# Reshaping a minibinder against an N-acetyltransferase

The target is an N-acetyltransferase from Pseudomonadota: MQTDAPLNGLIIRRAIADDGDSVKTIVDAAYSMYIERLGMLPNAMRSDYGALAESGNLYVLCDEQTILGAVLLTQKDDSIMVSNLVVHPDDQGKGYGRELMLFAESLAHELRLGAITLFTNELMHENIRLYSKTGFIETHRKTEGDFNRVYFRKSLNSPTFAFSEAPRN

The starting design is a 78-residue minibinder: MTEEEKLEIARKLYEELKKEVKKLPIKGRIKMQLSIGPSGSFFLLIKIDDEIDEVIASNEIENLRKQAKKYLERKAKQ

Modelled complex:
Amino acid sequence: MQTDAPLNGLIIRRAIADDGDSVKTIVDAAYSMYIERLGMLPNAMRSDYGALAESGNLYVLCDEQTILGAVLLTQKDDSIMVSNLVVHPDDQGKGYGRELMLFAESLAHELRLGAITLFTNELMHENIRLYSKTGFIETHRKTEGDFNRVYFRKSLNSPTFAFSEAPRN
Amino acid sequence: MTEEEKLEIARKLYEELKKEVKKLPIKGRIKMQLSIGPSGSFFLLIKIDDEIDEVIASNEIENLRKQAKKYLERKAKQ
Repeated sequence: MQTDAPLNGLIIRRAIADDGDSVKTIVDAAYSMYIERLGMLPNAMRSDYGALAESGNLYVLCDEQTILGAVLLTQKDDSIMVSNLVVHPDDQGKGYGRELMLFAESLAHELRLGAITLFTNELMHENIRLYSKTGFIETHRKTEGDFNRVYFRKSLNSPTFAFSEAPRN
Repeated sequence: MTEEEKLEIARKLYEELKKEVKKLPIKGRIKMQLSIGPSGSFFLLIKIDDEIDEVIASNEIENLRKQAKKYLERKAKQ
């Protein structure tokens, strides 16, 4: 049976401080499998998600009351940098990572920024292949401490239609 | 759903939220922008005093309405 039903109950919003523990739980669940590959604790597992929520840069994907994923979006020059993008393992493969990435594009469009950027560890070959196939272009590689990072940029070309406030209140 | 239908739905919610804002004692100069993003999702950006205070996105307008009203109620209590 084919369904064209809208995504059921999903919302993306700014995180609040109380979301921090839930996001940390998701990050730990999603990233624990990479400790052995990387030989160290992945950088995303070291972050203080309560503090990131208070910064205003952390966003959560929710099905009603349940947080399913998160992403950190930071403006850098002409772009939004996407970092710490995570989806709970039980909810992976459902397109939620794509929804979070499209949200980042929408935010960049609304802020009149020209691109979204990101990086990943060079050992994360599946991520590198995915980004290369989804419109990202590798811009450079950089060793930062023990991290060997591959940087990507996706240029944004078309603004969306919007309704906005009247000029004065 | 066609883009024209999405635009009409978005327009109606935007006007509803404008009316709600006028009724509420919200501190600061609130500005709202409701758009349809590249994925076809409804995207609501809210600024207070030219700073982003909330961003809400959903494929379902009723979820956006619910979250937006919850946000406005919180701001009115501050």

The binder's third strand runs alongside a target strand, hydrogen bonding with target Ile12 and Arg14, and the loop after it meets target Leu7, Asn8 and Gly9. Nearby, binder Phe43 rests on a target helix, among Phe103, Ser106, Leu107 and Glu110. The binder's first helix and strand also touch the target's tail around Phe163.

Nothing here is measured at the bench: structures and binding outcomes are all computed. Each design makes substitutions in the reference, the best binder so far, and is compared with it.

## 1. Glu60Met

Glu60Met is predicted to bind far worse than the starting design. Binder Glu60 sits in the loop after the third strand, lying against target Asn8 and hydrogen bonding to the backbone of target Gly9. Methionine cannot replace that polar interaction, which may matter here, but the variant has no reliably modelled pose to confirm it.

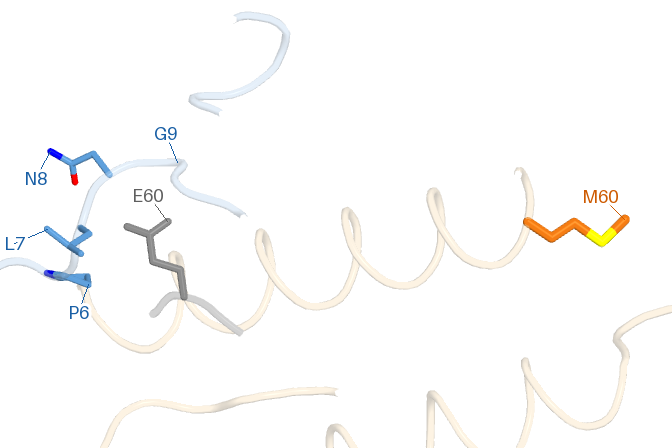
Glu60Met laid onto the earlier design's pose near target Pro6, Leu7, Asn8 and Gly9, with the old side chain gray, the new one orange and target residues blue. Throughout, dashed lines are the polar contacts of just the one model drawn; only those that persist from model to model count as bonds in the text.

## 2. Ala57Thr + Asn59Ile

Ala57Thr + Asn59Ile is predicted to be very harmful. In the binder's third strand, Thr57 keeps alanine's backbone bond to target Ile12 and its contact with Phe103, and now presses on Ile12 too. In the loop, Ile59 touches target Leu7 as asparagine does. Either branched side chain could strain the fit, and their effects cannot be separated.

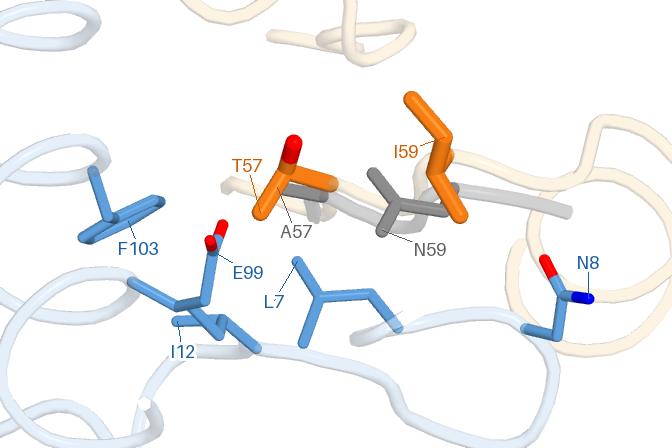
Ala57Thr + Asn59Ile with target Leu7, Asn8, Ile12, Glu99 and Phe103.

## 3. Asn63Asp

With Asn63Asp, the design is predicted to bind more weakly. This position in the binder's second helix only grazes target Gly9, Leu10 and Ile11, before and after. The new negative charge may be unwelcome, but the contacts do not explain the result.

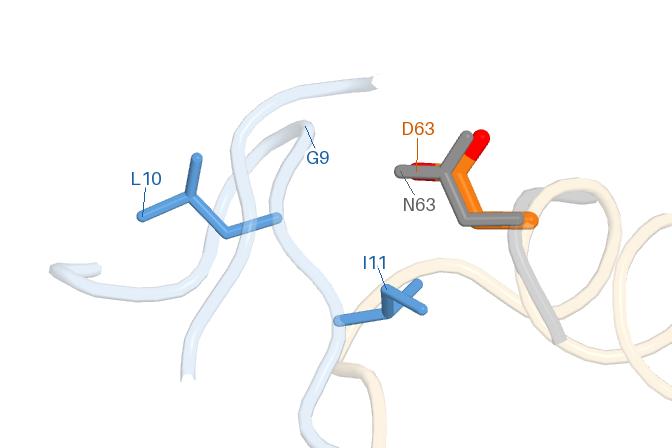
Asn63Asp beside target Gly9, Leu10 and Ile11.

## 4. Arg29Ser

Arg29Ser is predicted to be harmless, with no real gain. Neither side chain at this binder loop position makes lasting contact with the target, which probably explains why losing the charge matters so little. The starting design remains the reference.

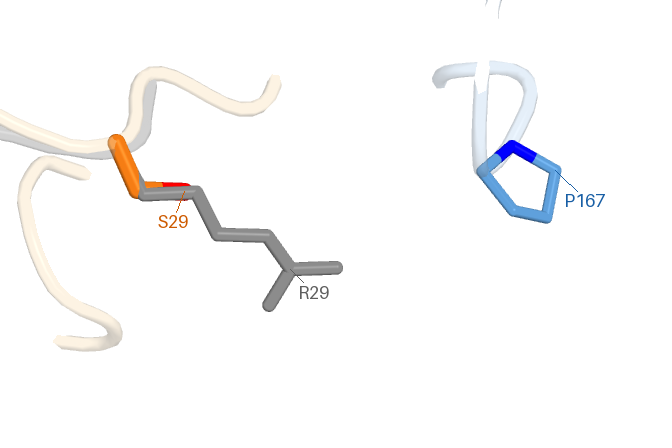
Arg29Ser shown with target Pro167.

## 5. Lys31Tyr + Phe43Tyr

The design carrying Lys31Tyr + Phe43Tyr is predicted to bind much more weakly, and it cannot be placed on the target with confidence. In the reference, Lys31 on the first strand just brushes target Glu165, while Phe43 on the second nestles among target Phe103, Ser106, Leu107 and Glu110. An extra hydroxyl could crowd that partly nonpolar patch, though Tyr31 may share the blame.

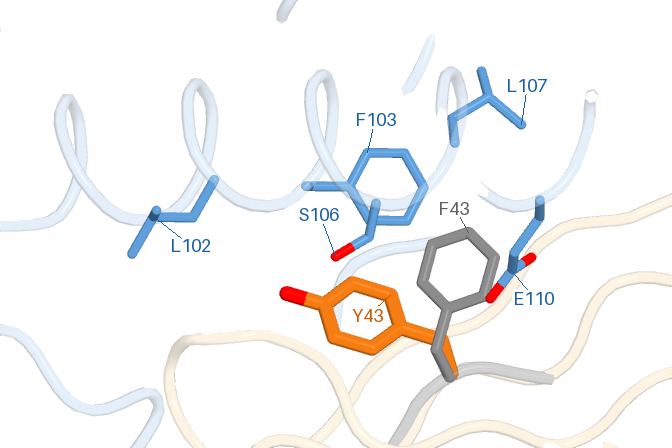
Phe43Tyr among target Leu102, Phe103, Ser106, Leu107 and Glu110.

## 6. Ile52Glu + Asn59His

Ile52Glu + Asn59His is predicted to bind about as well as the reference, and is not kept. On the third strand, Glu52 loses isoleucine's packing against target Leu111 and its backbone bond to target Arg14. Binder Glu54 also loses its bond to that arginine, although Asp53 gains a salt bridge with it. His59 stays against target Leu7 and adds a hydrogen bond to Glu99, so gains and losses may cancel.

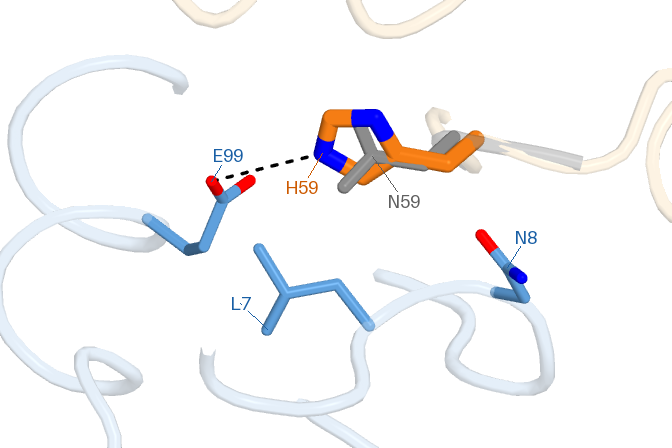
Asn59His near target Leu7, Asn8 and Glu99.

## 7. Asn59Gly

Asn59Gly is predicted to bind better, and becomes the reference. The binder gives up a side-chain contact with target Leu7 for a backbone-to-backbone hydrogen bond with target Asn8. Binder Ser58 and Glu60 also gain bonds to the Asn8 backbone. Glycine allows backbone angles that other residues resist, which probably lets the two loops settle together.

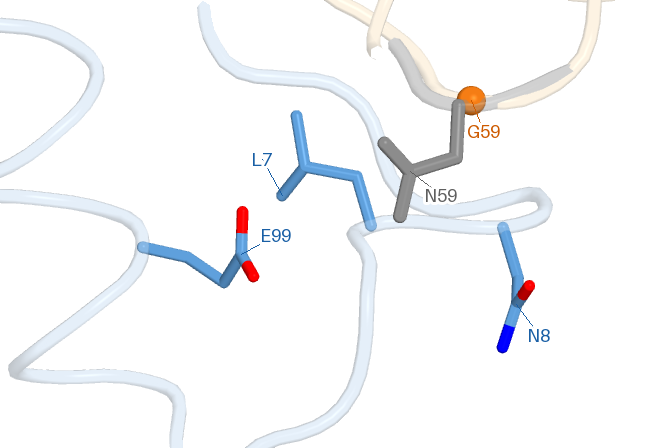
Asn59Gly near target Leu7, Asn8 and Glu99.

## 8. Lys18Leu + Ala57Thr

Together, Lys18Leu + Ala57Thr are predicted to be very harmful. In the first helix, Leu18 trades lysine's glancing contact with target Glu165 for packing against Pro167. Thr57 again presses on target Ile12, and binder Ile56 loses contact with target Ile11. Both designs with Thr57 fare badly, suggesting little room beside the paired strands, although neither tests it alone.

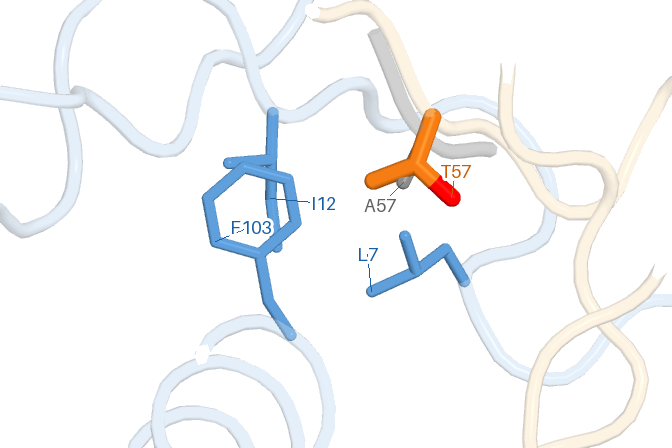
Ala57Thr with target Leu7, Ile12 and Phe103.

## 9. Leu7Ile + Ile56Val

Leu7Ile + Ile56Val is predicted to bind worse. Position 7, in the binder's first helix, touches target Phe161 either way. On the third strand, the shorter Val56 hardly reaches target Ile11, where isoleucine makes contact, and binder Asp53 and Glu54 lose their hydrogen bonds to target Arg14. A loosened strand is a plausible cause, though either substitution could contribute.

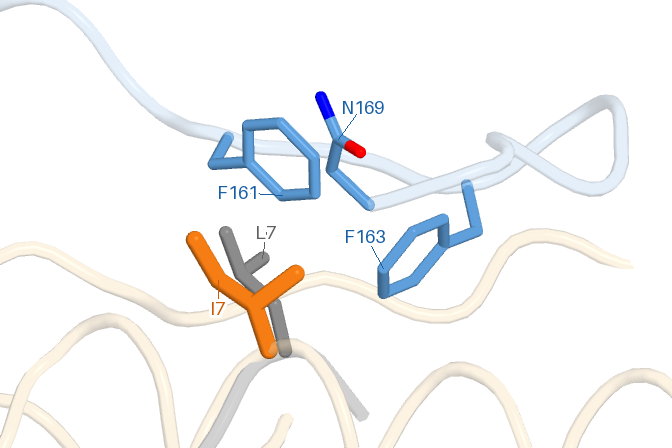
Leu7Ile beside target Phe161, Phe163 and Asn169.

## 10. Ile52Val + Glu60Ser

With Ile52Val + Glu60Ser, the binder is predicted to bind more tightly, and both join Gly59 in the reference. Val52 keeps the backbone bond to target Arg14 but loses the packing against Leu111. Ser60 keeps the backbone bond to target Asn8 without glutamate's packing against Asn8 and Gly9. Smaller side chains evidently suffice for these bonds, but the contacts do not explain the gain.

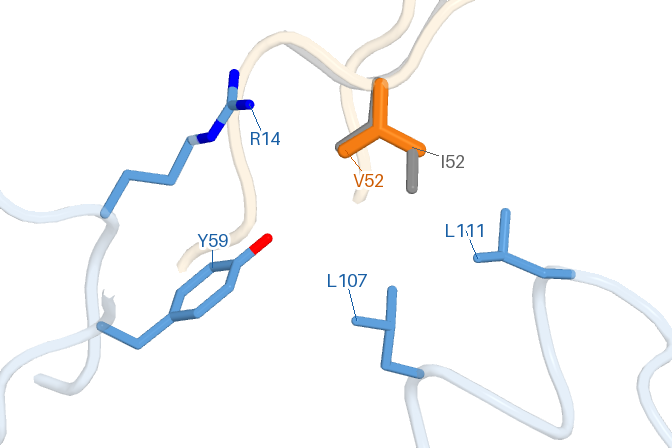
Ile52Val with target Arg14, Tyr59, Leu107 and Leu111.

## 11. Glu54Asn + Gly59Met

Glu54Asn + Gly59Met is predicted to bind far more weakly. On the third strand, Glu54 lies against target Arg14 and bonds to its backbone, whereas Asn54 scarcely reaches it. Met59 loses glycine's bond to target Asn8, and binder Ser58 and Ser60 lose theirs, perhaps because a side chain at 59 reshapes the loop. New contacts with the target's tail do not compensate, and neither substitution can be singled out.

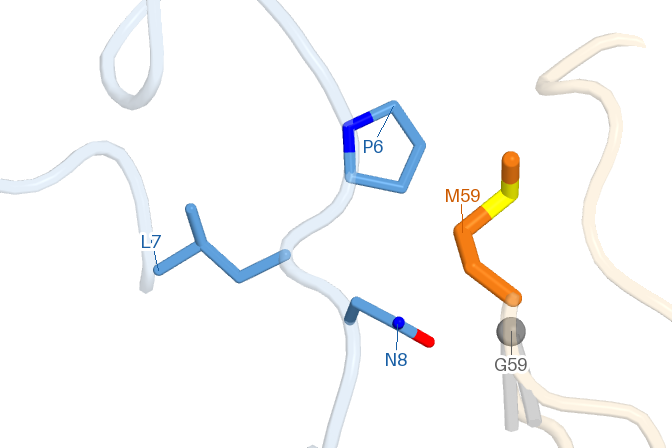
Gly59Met beside target Pro6, Leu7 and Asn8.

## 12. Ser39Asp + Leu64Gln

The pair Ser39Asp + Leu64Gln is predicted to be strongly harmful. In the reference, Ser39 hydrogen bonds to target Glu99 from a binder loop. Asp39 touches target Glu99 and Leu102 but puts negative charges side by side, making repulsion a likely cause. Gln64, in the second helix, loses leucine's faint contact with target Ile11 and may also contribute.

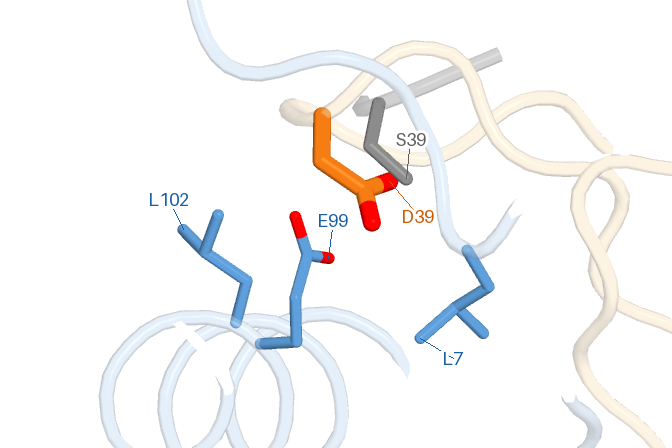
Ser39Asp near target Leu7, Glu99 and Leu102.

## 13. Asp53Glu + Ser58Ala

Asp53Glu + Ser58Ala is predicted to leave binding about the same, so the reference stands. Glu53 keeps the third strand's backbone bond to target Arg14. Ala58 lacks the hydroxyl that bonds to the backbone of target Asn8 and Leu10, and binder Gly59 and Ser60 also let go of Asn8. The contacts leave this tolerance unexplained, and it cautions against treating the Asn8 bonds as essential.

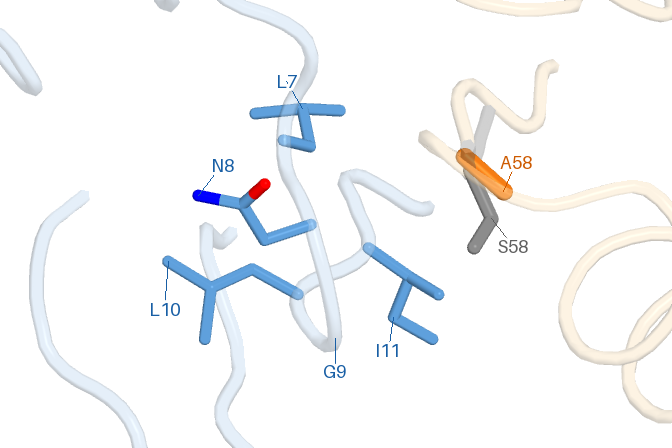
Ser58Ala with target Leu7, Asn8, Gly9, Leu10 and Ile11.

## 14. Pro38Val + Gln67Glu

Pro38Val + Gln67Glu is predicted to be helpful, and both are carried forward. Where the reference's Pro38 only skims the target helix, Val38 rests against target Glu105 and Ser106, and its loop backbone hydrogen bonds to Ser106. In the second helix, Glu67 keeps glutamine's contact with target Ile11 and adds a salt bridge to Arg13. The closer loop, the paired charges or both could account for the gain.

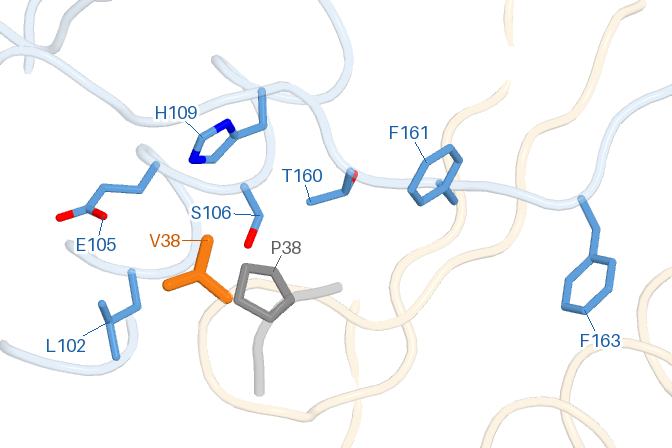
Pro38Val with nearby target residues including Leu102, Glu105, Ser106 and His109.

## 15. Gly37Arg + Glu54Arg

With Gly37Arg + Glu54Arg, the design is predicted to bind much worse, and no dependable pose emerges. In the reference, Gly37 at the end of the first strand lightly touches target Ser106, and Glu54 engages target Arg14. Arginine might be too bulky at 37 or be repelled by Arg14 at 54, but both ideas are conjecture.

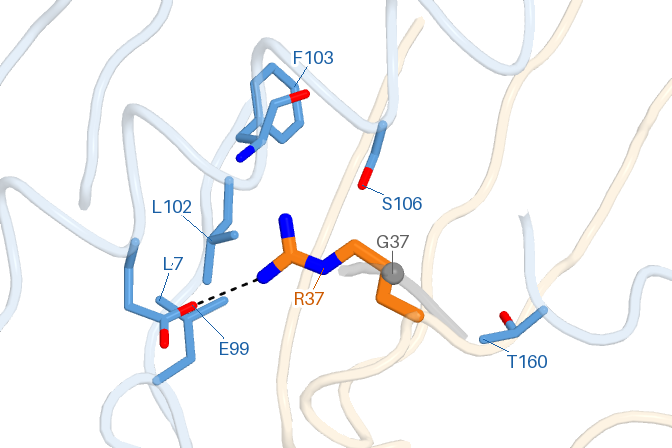
Gly37Arg with nearby target residues including Glu99, Leu102, Phe103 and Ser106.

## What this target wants

Design 14 is the best overall. It carries Pro38Val + Ile52Val + Asn59Gly + Glu60Ser + Gln67Glu and is predicted to bind far better than the start, with a confidently modelled interface.

Its sequence is: MTEEEKLEIARKLYEELKKEVKKLPIKGRIKMQLSIGVSGSFFLLIKIDDEVDEVIASGSIENLRKEAKKYLERKAKQ

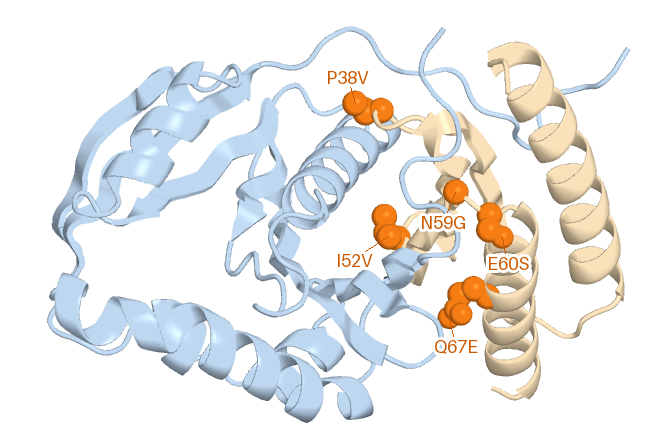
The final complex, with the target pale blue, the binder pale orange and side chains that differ from the start as orange spheres.

The predictions favor a binder strand paired with the target's, with backbone bonds from binder positions 52, 53 and 57 to target Arg14 and Ile12. Nonpolar side chains line it: Val52 meets target Leu111 in the final model, Val55 meets target Tyr59, Phe103 and Leu107, Ile56 meets target Ile11, and the small Ala57 meets target Phe103. Binder Glu54 lies along target Arg14. The loop that follows does best with glycine at 59, the only gain isolated by a single substitution, and accepts a small polar serine at 60.

Against the target helix, the favored design keeps an aromatic Phe43, with polar Gln33 and Ser35 bonding to target Glu110. It also places Val38 on target Ser106 and a neutral Ser39 by target Glu99. From the binder's second helix, an acidic Glu67 pairs with target Arg13.

The predictions argue against methionine at binder position 60 and aspartate at 63. More tentatively, since these come from paired substitutions, they disfavor extra bulk at 37, 43 and 57, isoleucine or methionine at 59, shorter side chains at 54 and 56, and like charges facing target Glu99 or Arg14.